Side-chain requirements of a minibinder against the Beihai levi-like virus 21 capsid protein

The surface that the binder covers on the capsid protein of Beihai levi-like virus 21 comprises the edge of a β-sheet, the largely hydrophobic face of that sheet and an adjoining helical stretch. The 64-residue binder pairs a strand with the edge and lays three helices over the rest. All structures and outcomes described here are predictions, and none rests on a laboratory measurement.

Target sequence: MPKIANIVINDGTKDITLQPVNIDREGVAHFREKDVSILEAIRLTVQLRQPSVNGNVYRCKAKLVVPVVEVVGNVRTTVRTLTETTEVLFTQDSLGTERQRVANLTKSLAGHATLMSVVQDASPIYG

Starting binder: MIILRTKFSEDDDDSEDGYEEFDLLNLTEEDMERLAALFAKRPPASAAAFFGEGGIFPALLKQQ

The two are predicted to dock like this:
């Protein structure tokens, strides 16, 4: 039986470890960034819903919450919270090869998004 | 069928509005550009958490 484990992600500069917090009554798994104060910690929830009796669609919903902290009057303060919700719906009849192709595509996507950010920042600000 | 729905907001928004949808089995070059542009405007942890090495969606897609 698989155990809930840490999720480690790399944001292009460092590894971020999300530790399990709990699984609530509705089956939602909660994760929190390791060794970061509650004020600043990234939070993640993940929920997998199985198809209804006559359905064939699995639904995985993941919500990432990123606090933005700034110094306001010499106090570190959460000034806003960035929330991203992403859901993947996939059918039971998806082929393993199709899934692997999608997994490879989404890796390329992550790299492509990073490159687009760098290009936008490469414009001279004080040119 | 593999469909991705994604939404980004500056506050905790649980509404059903604001999602963008993508058919991951039929992505065009234009779809890839649009997806990448969406995530480029988000914190780097977002793209890494969902699509990066060890991320949620590669792990989910391997579960079968």
């Amino acid at each position: 039986m698989p155990k809930i484990a840490n999720i480690v992600i790399n944001d292009g500069t460092k590894d971020i470890t999300l530790q399990p917090v709990n699984i609530d009554r509705e089956g939602v798994a909660h994760f929190r960034e390791k060794d970061v104060s509650i004020l600043e910690a990234i939070r993640l929830t993940v929920q997998l819903r199985q198809p209804s009796v006559n359905g064939n669609v699995y639904r995985c919903k993941a919500k990432l919450v990123v606090p933005v902290v700034e110094v306001v009057g010499n106090v570190r303060t959460t000034v806003r919270t960035l929330t991203e919700t992403t859901e993947v719906l996939f059918t039971q009849d998806s082929l393993g090869t199709e899934r692997q192709r999608v997994a490879n595509l989404t890796k390329s996507l992550a790299g492509h998004a990073t490159l687009m950010s760098v290009v936008q920042d490469a414009s001279p600000i004080y040119g | 069928m593999i469909i991705l729905r994604t939404k980004f907001s500056e506050d905790d928004d649980d509404s059903e509005d604001g999602y963008e949808e993508f058919d991951l089995l039929n992505l065009t070059e234009e779809d890839m550009e649009r997806l990448a542009a969406l995530f480029a405007k988000r914190p780097p942890a977002s793209a890494a958490a969902f699509f990066g090495e060890g991320g949620i969606f590669p792990a989910l897609l391997k579960q079968q």

Every replacement is in the binder. Each mutant is made from, and compared with, the baseline, meaning the best design up to that point.

1. The mutant I2M, S9A, D14S ranks far worse than the starting design, which remains the baseline. Binder Ile2 normally nestles against target Phe90, Arg99 and Val102, Ser9 pairs with the backbone of target Thr83, and Asp14 forms a salt bridge with target Lys63. The mutant cannot be placed reliably, so lost charge pairing and altered packing are only possible causes.

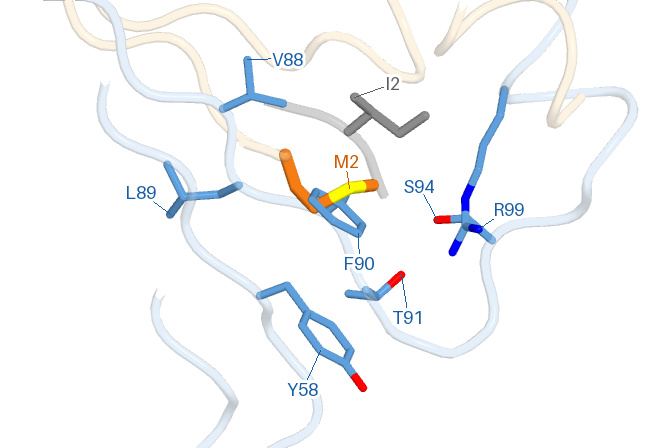
I2M overlaid on the baseline pose near target Phe90 and Arg99, with the old side chain gray, the new one orange and target residues blue. Here and below, any dashes link polar atoms that lie close in one sampled model; the description keeps to bonds found in a majority of the models.

2. F51Y with L60V leaves computed binding about the same. In the binder's second helix, Phe51 touches target Thr106 and Leu109, whereas tyrosine touches target Thr106 and Ala110 and hydrogen-bonds to Glu84 and Thr86. In the third helix, Val60 keeps leucine's contact with target Cys60 and adds Phe90. Other contacts come and go, with no net benefit, and the baseline stands.

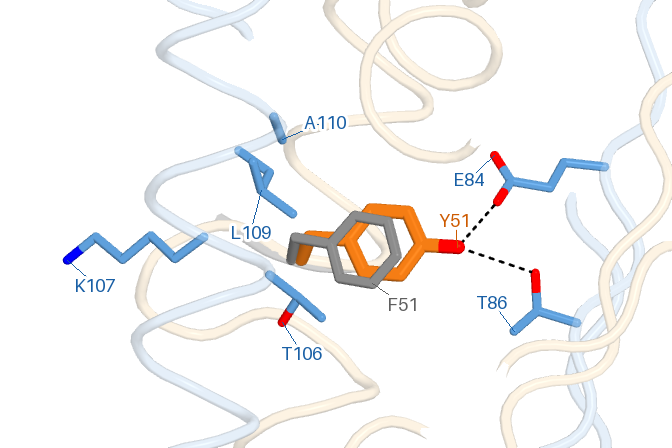
F51Y among target Glu84, Thr86, Thr106 and Ala110.

3. I3G, E10H and R42Y are predicted to destabilize the complex greatly and are discarded. Binder Ile3 pairs with the backbone of target Leu89, while loop residues Glu10 and Arg42 meet target Leu82 and Glu84, respectively. No dependable structure emerges. Glycine may loosen the strand, and tyrosine cannot reproduce arginine's salt bridge to target Glu84.

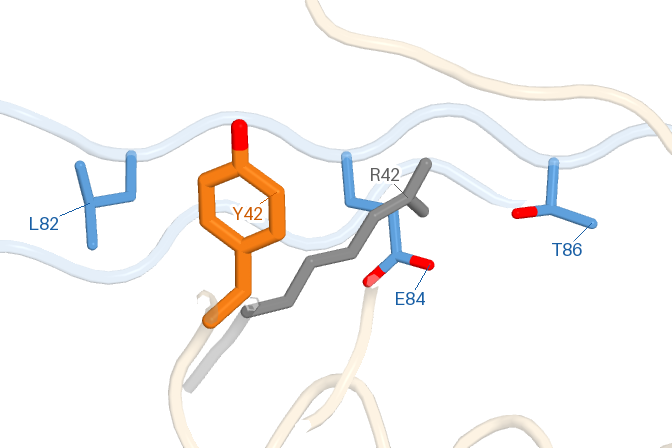
R42Y overlaid on the baseline pose near target Leu82, Glu84 and Thr86.

4. With A48S, L60V and K62L, computed binding goes up, and this mutant becomes the baseline. Binder Ala48 lies against target Asp11; serine instead meets target Ile9 and Asn10, hydrogen-bonding to the latter's backbone. Val60 again reaches target Phe90. Nearby, Leu62 contacts target Gln100 and Ala103, where lysine has no lasting partner. These additions may outweigh the lost salt bridge between binder Glu53 and target Lys107, although no single replacement can be credited.

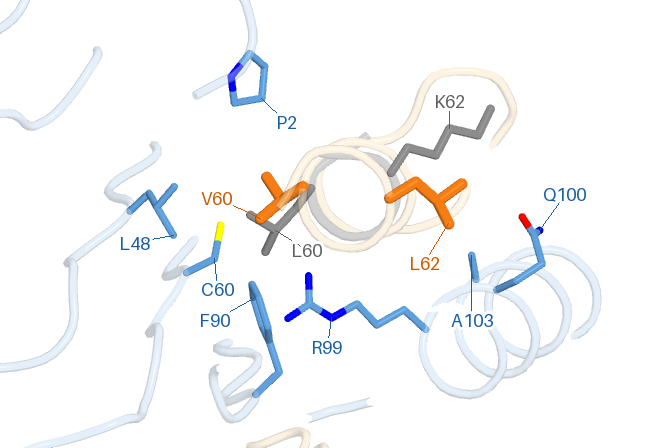
L60V and K62L with target Cys60, Phe90, Gln100 and Ala103.

5. The pair I3M and L61F ranks worse and is not kept. Binder Met3 preserves the backbone pairing with target Leu89. In the third helix, Leu61 rests on target Phe90 and Val102, whereas phenylalanine contacts target Val88, Val102 and Ala103. The ring may fit less comfortably, but the contacts do not clearly explain the decline.

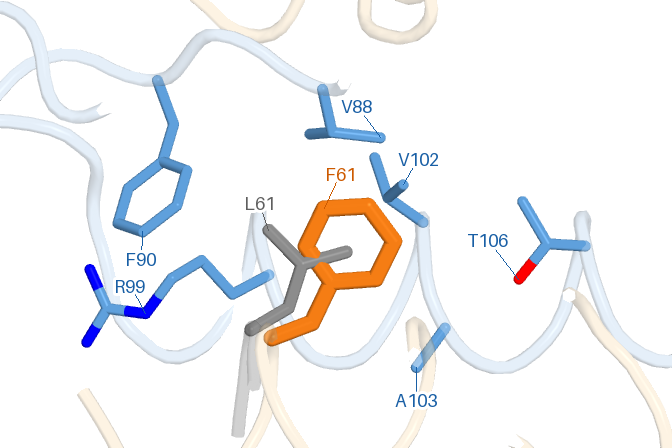
L61F among target Val88, Phe90, Val102 and Ala103.

6. L24V, E33L and F51A are expected to hurt considerably, so the baseline holds. Binder Val24 retains the loop's contact with target Val102, while Leu33 exchanges glutamate's hydrogen bond to target His112 for contact with Met116. Ala51 still touches target Thr106 and gains a backbone hydrogen bond to Lys107, but loses Leu109. Removing the ring plausibly leaves a cavity, and the binder strand also loses contacts with target Thr85 and Val88.

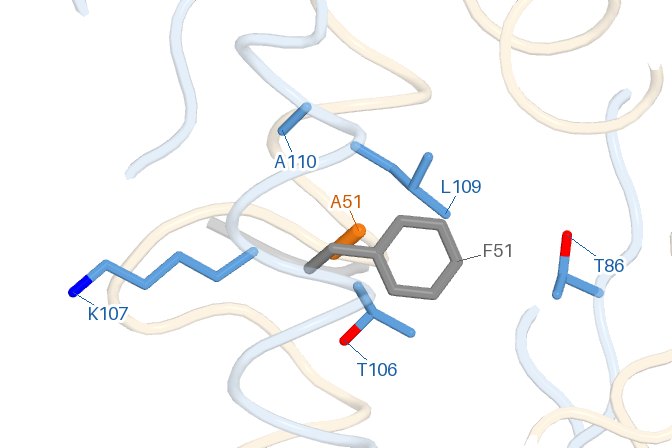
F51A beside target Thr106, Lys107 and Leu109.

7. The mutant M1I, L4E, F51I is far less likely to bind, by the model, and is dropped. In the baseline, Met1 contacts target Val57 and Thr91, Leu4 covers target Thr86 and Val88, and Phe51 meets target Thr106 and Leu109. The new arrangement is uncertain. Burying a charge at binder position 4 could be costly, as could losing the ring at 51.

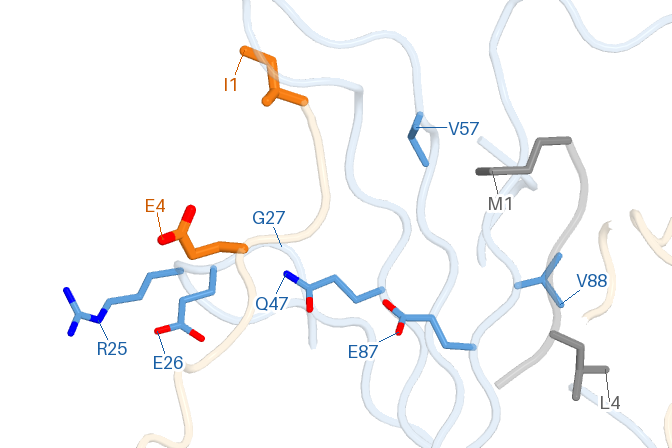
M1I and L4E overlaid on the baseline pose near target Val57, Glu87 and Val88.

8. Computed binding falls sharply with L24I, P43F and L61I, leaving the baseline unchanged. Both binder leucines touch target Val102, Leu61 also meets target Phe90, and Pro43 sits against target Val66 and Leu82. Without a trustworthy model of the mutant, the cause is conjectural: proline may shape the loop before the second helix, and isoleucine's branching near the backbone may disturb packing.

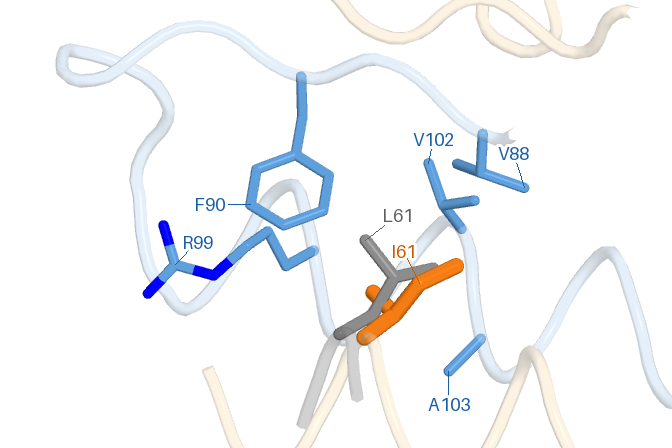
L61I near target Phe90, Arg99 and Val102.

9. A36S, A47V and F51Y together rank far worse and are set aside. The original helical residues contact target His112, Ala110 and the Thr106/Leu109 pair, respectively, and their successors cannot be located with confidence. Since Tyr51 is tolerated in mutant 2, suspicion falls on the alanine replacements, or on crowding between binder Val47 and Tyr51.

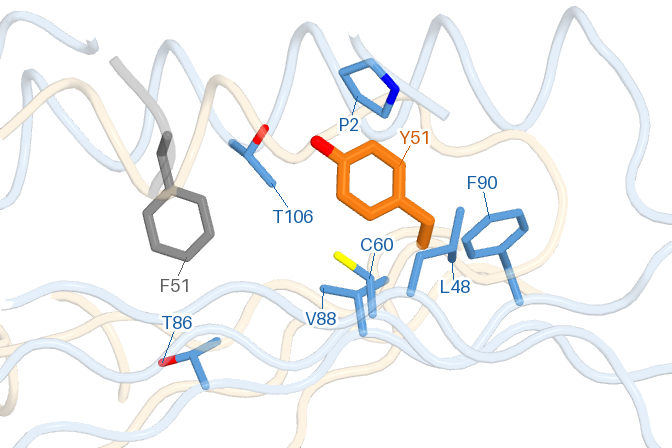
F51Y overlaid on the baseline pose near target Thr86, Val88 and Thr106.

10. F8L with L35S is predicted to destabilize the complex severely, and neither is retained. Binder Phe8, in the strand, covers target Leu82 and Glu84, while Leu35, in the first helix, meets target Leu109. The prediction yields no credible docking. Both replacements reduce hydrophobic surface, which could undermine the interface or the binder's own fold.

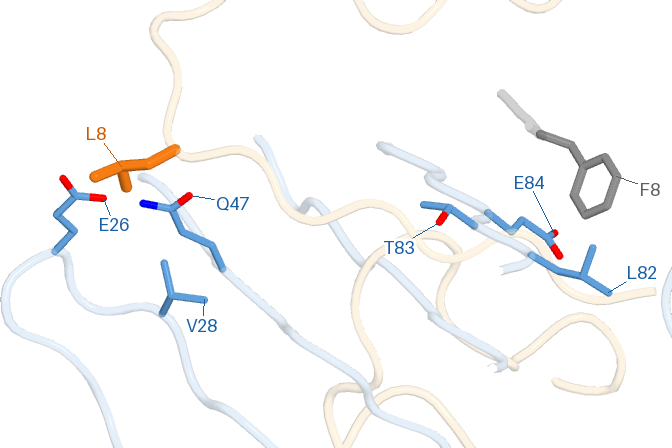
F8L overlaid on the baseline pose near target Leu82, Thr83 and Glu84.

11. F8R and I56L make binding much less likely, by the model, and the baseline stays. Arginine introduces a charge where binder Phe8 lies on target Leu82 and Glu84, and leucine reshapes a third-helix side chain fitted against target Leu44 and Val46. The mutant's placement is unresolved, so there is no evidence of a salt bridge to that glutamate. Both mutants lacking Phe8 fare badly, but neither isolates its role.

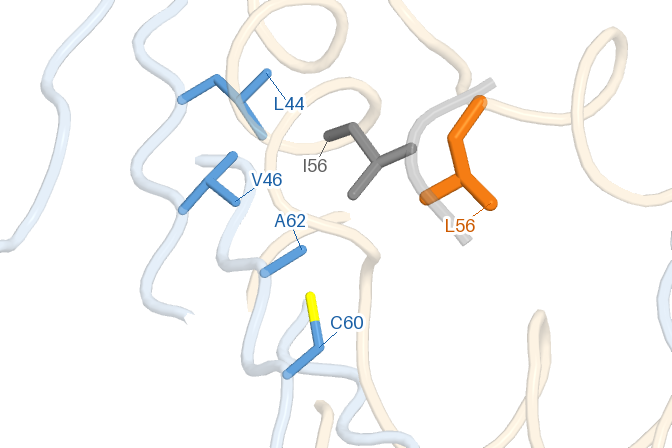
I56L overlaid on the baseline pose near target Leu44 and Val46.

12. The combination I3H, D12W, S48T ranks far worse and is not adopted. Binder Ile3 pairs with target Leu89, Asp12 forms a salt bridge with target Lys63, and Ser48 fits against target Ile9 and Asn10. The new contacts cannot be read reliably. Tryptophan necessarily removes a charge from the loop, and threonine's extra methyl group may crowd its site.

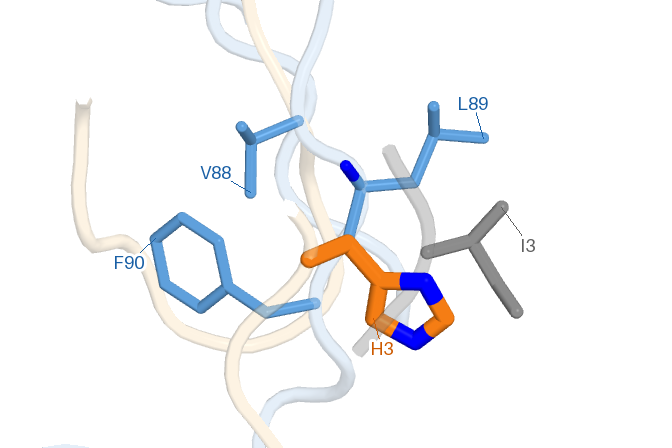
I3H overlaid on the baseline pose near target Val88, Leu89 and Phe90.

13. D11K, Y19L and K41R are expected to hurt greatly, and the baseline is kept. Binder Asp11 makes a backbone hydrogen bond with target Thr81, Tyr19 leans on target Thr85, and Lys41 only grazes target Gln120. No convincing complex results. Charge reversal may make the acidic loop less suited to target Lys63, though losing the tyrosine ring could also matter.

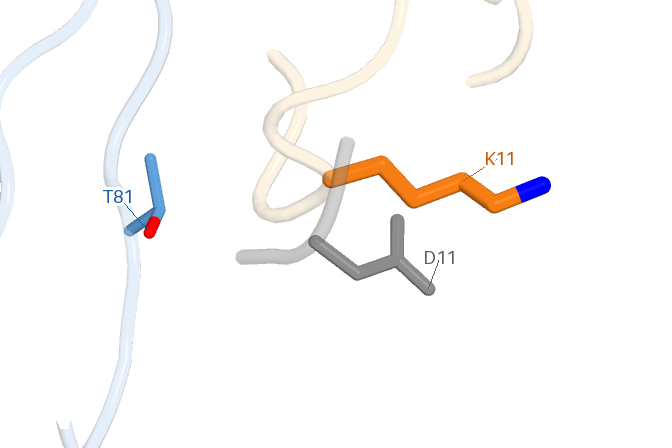
D11K beside target Thr81.

14. D11E with M32Q is predicted to stabilize the complex and gives the new baseline. Binder Glu11 keeps the negative charge and the backbone bond to target Thr81, and its backbone also bonds to target Thr83. Binder Glu10 now pairs with target Thr81 too, and binder Glu16 forms a salt bridge with target Lys61. Met32 merely brushes target Leu105, and glutamine has no persistent contact. A better-seated loop may explain the gain, despite some packing lost elsewhere.

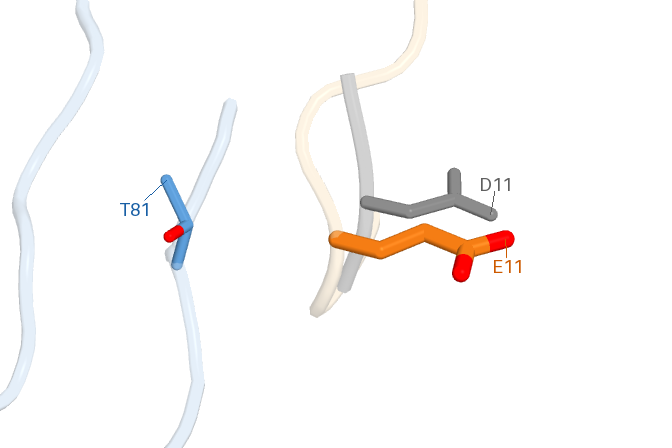
D11E beside target Thr81.

15. The mutant A45E, S46A, F51Y ranks better and is carried forward as the baseline. Binder Ala45 touches only target Asp11, while the longer glutamate also reaches target Ile9, Ile42 and Val66, although its charge lies near that aspartate. Ala46, like serine, rests on target Glu84. Tyr51 keeps the ring against target Thr106 and Ala110 and adds hydrogen bonds to Glu84 and Thr86. The same bonds bring no net gain in mutant 2, so the benefit may depend on the other replacements.

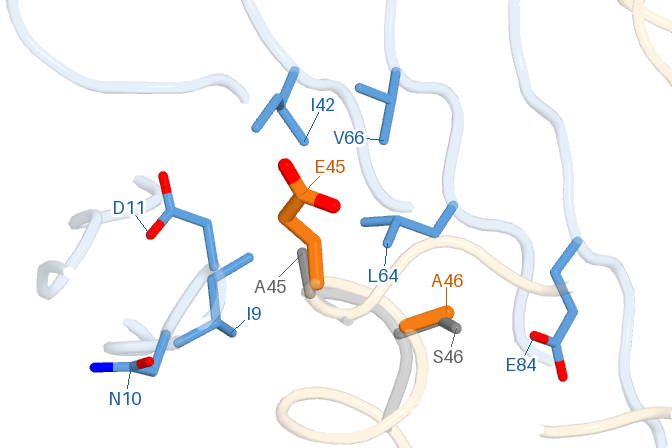
A45E and S46A with target Ile9, Asp11, Ile42, Val66 and Glu84.

16. Computed binding goes down with L25E, E45A and Y51F, and the baseline is retained. Binder Leu25, in a loop, lies against target Glu98; glutamate puts a like charge there, though its backbone bonds to target Arg101. The two reversions surrender the wider packing of Glu45 and the hydrogen bonds of Tyr51, and salt bridges to target Arg43 and Lys61 also disappear. Repulsion and lost contacts may both contribute.

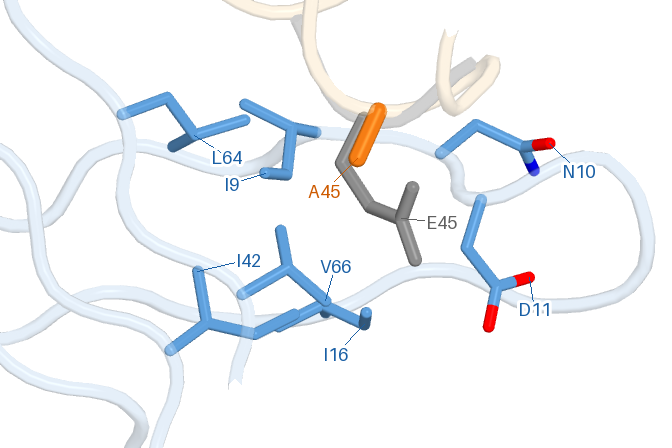
E45A near target Ile9, Asp11, Ile42 and Val66.

The best design overall is mutant 15, which ranks far better than the start and has a confidently predicted interface. It carries D11E, M32Q, A45E, S46A, A48S, F51Y, L60V and K62L.

Final binder: MIILRTKFSEEDDDSEDGYEEFDLLNLTEEDQERLAALFAKRPPEAASAFYGEGGIFPAVLLQQ

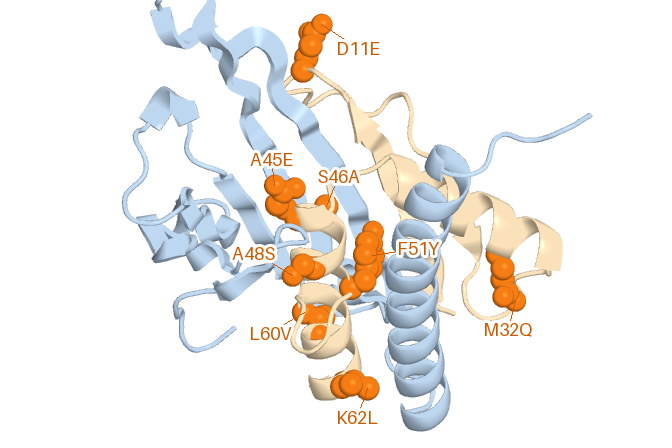
The final complex, with the target pale blue, the binder pale orange and side chains that differ from the start as orange spheres.

Because replacements always come in groups, preferences at single positions are inferences. The predictions favor a binder strand paired along target Thr81 to Thr91, with hydrophobic Ile2, Leu4 and Phe8. An acidic stretch should follow, in which binder Glu11 supplies backbone bonds and Asp12, Asp14 and Glu16 face the basic target residues Arg43, Lys61 and Lys63. Binder Arg42 likewise complements target Glu84.

In the binder helices, the predictions favor aromatic rings at 50, 51 and 57, with tyrosine at 51 able to reach polar partners, and aliphatic side chains at 35, 56 and 60 to 62. Small residues suit 46 to 48, beside a longer one at 45. They disfavor combinations that put glycine or a buried charge in the strand, strip negative charge from the acidic loop, remove the rings at binder positions 8 or 51, or set an acid beside target Glu98.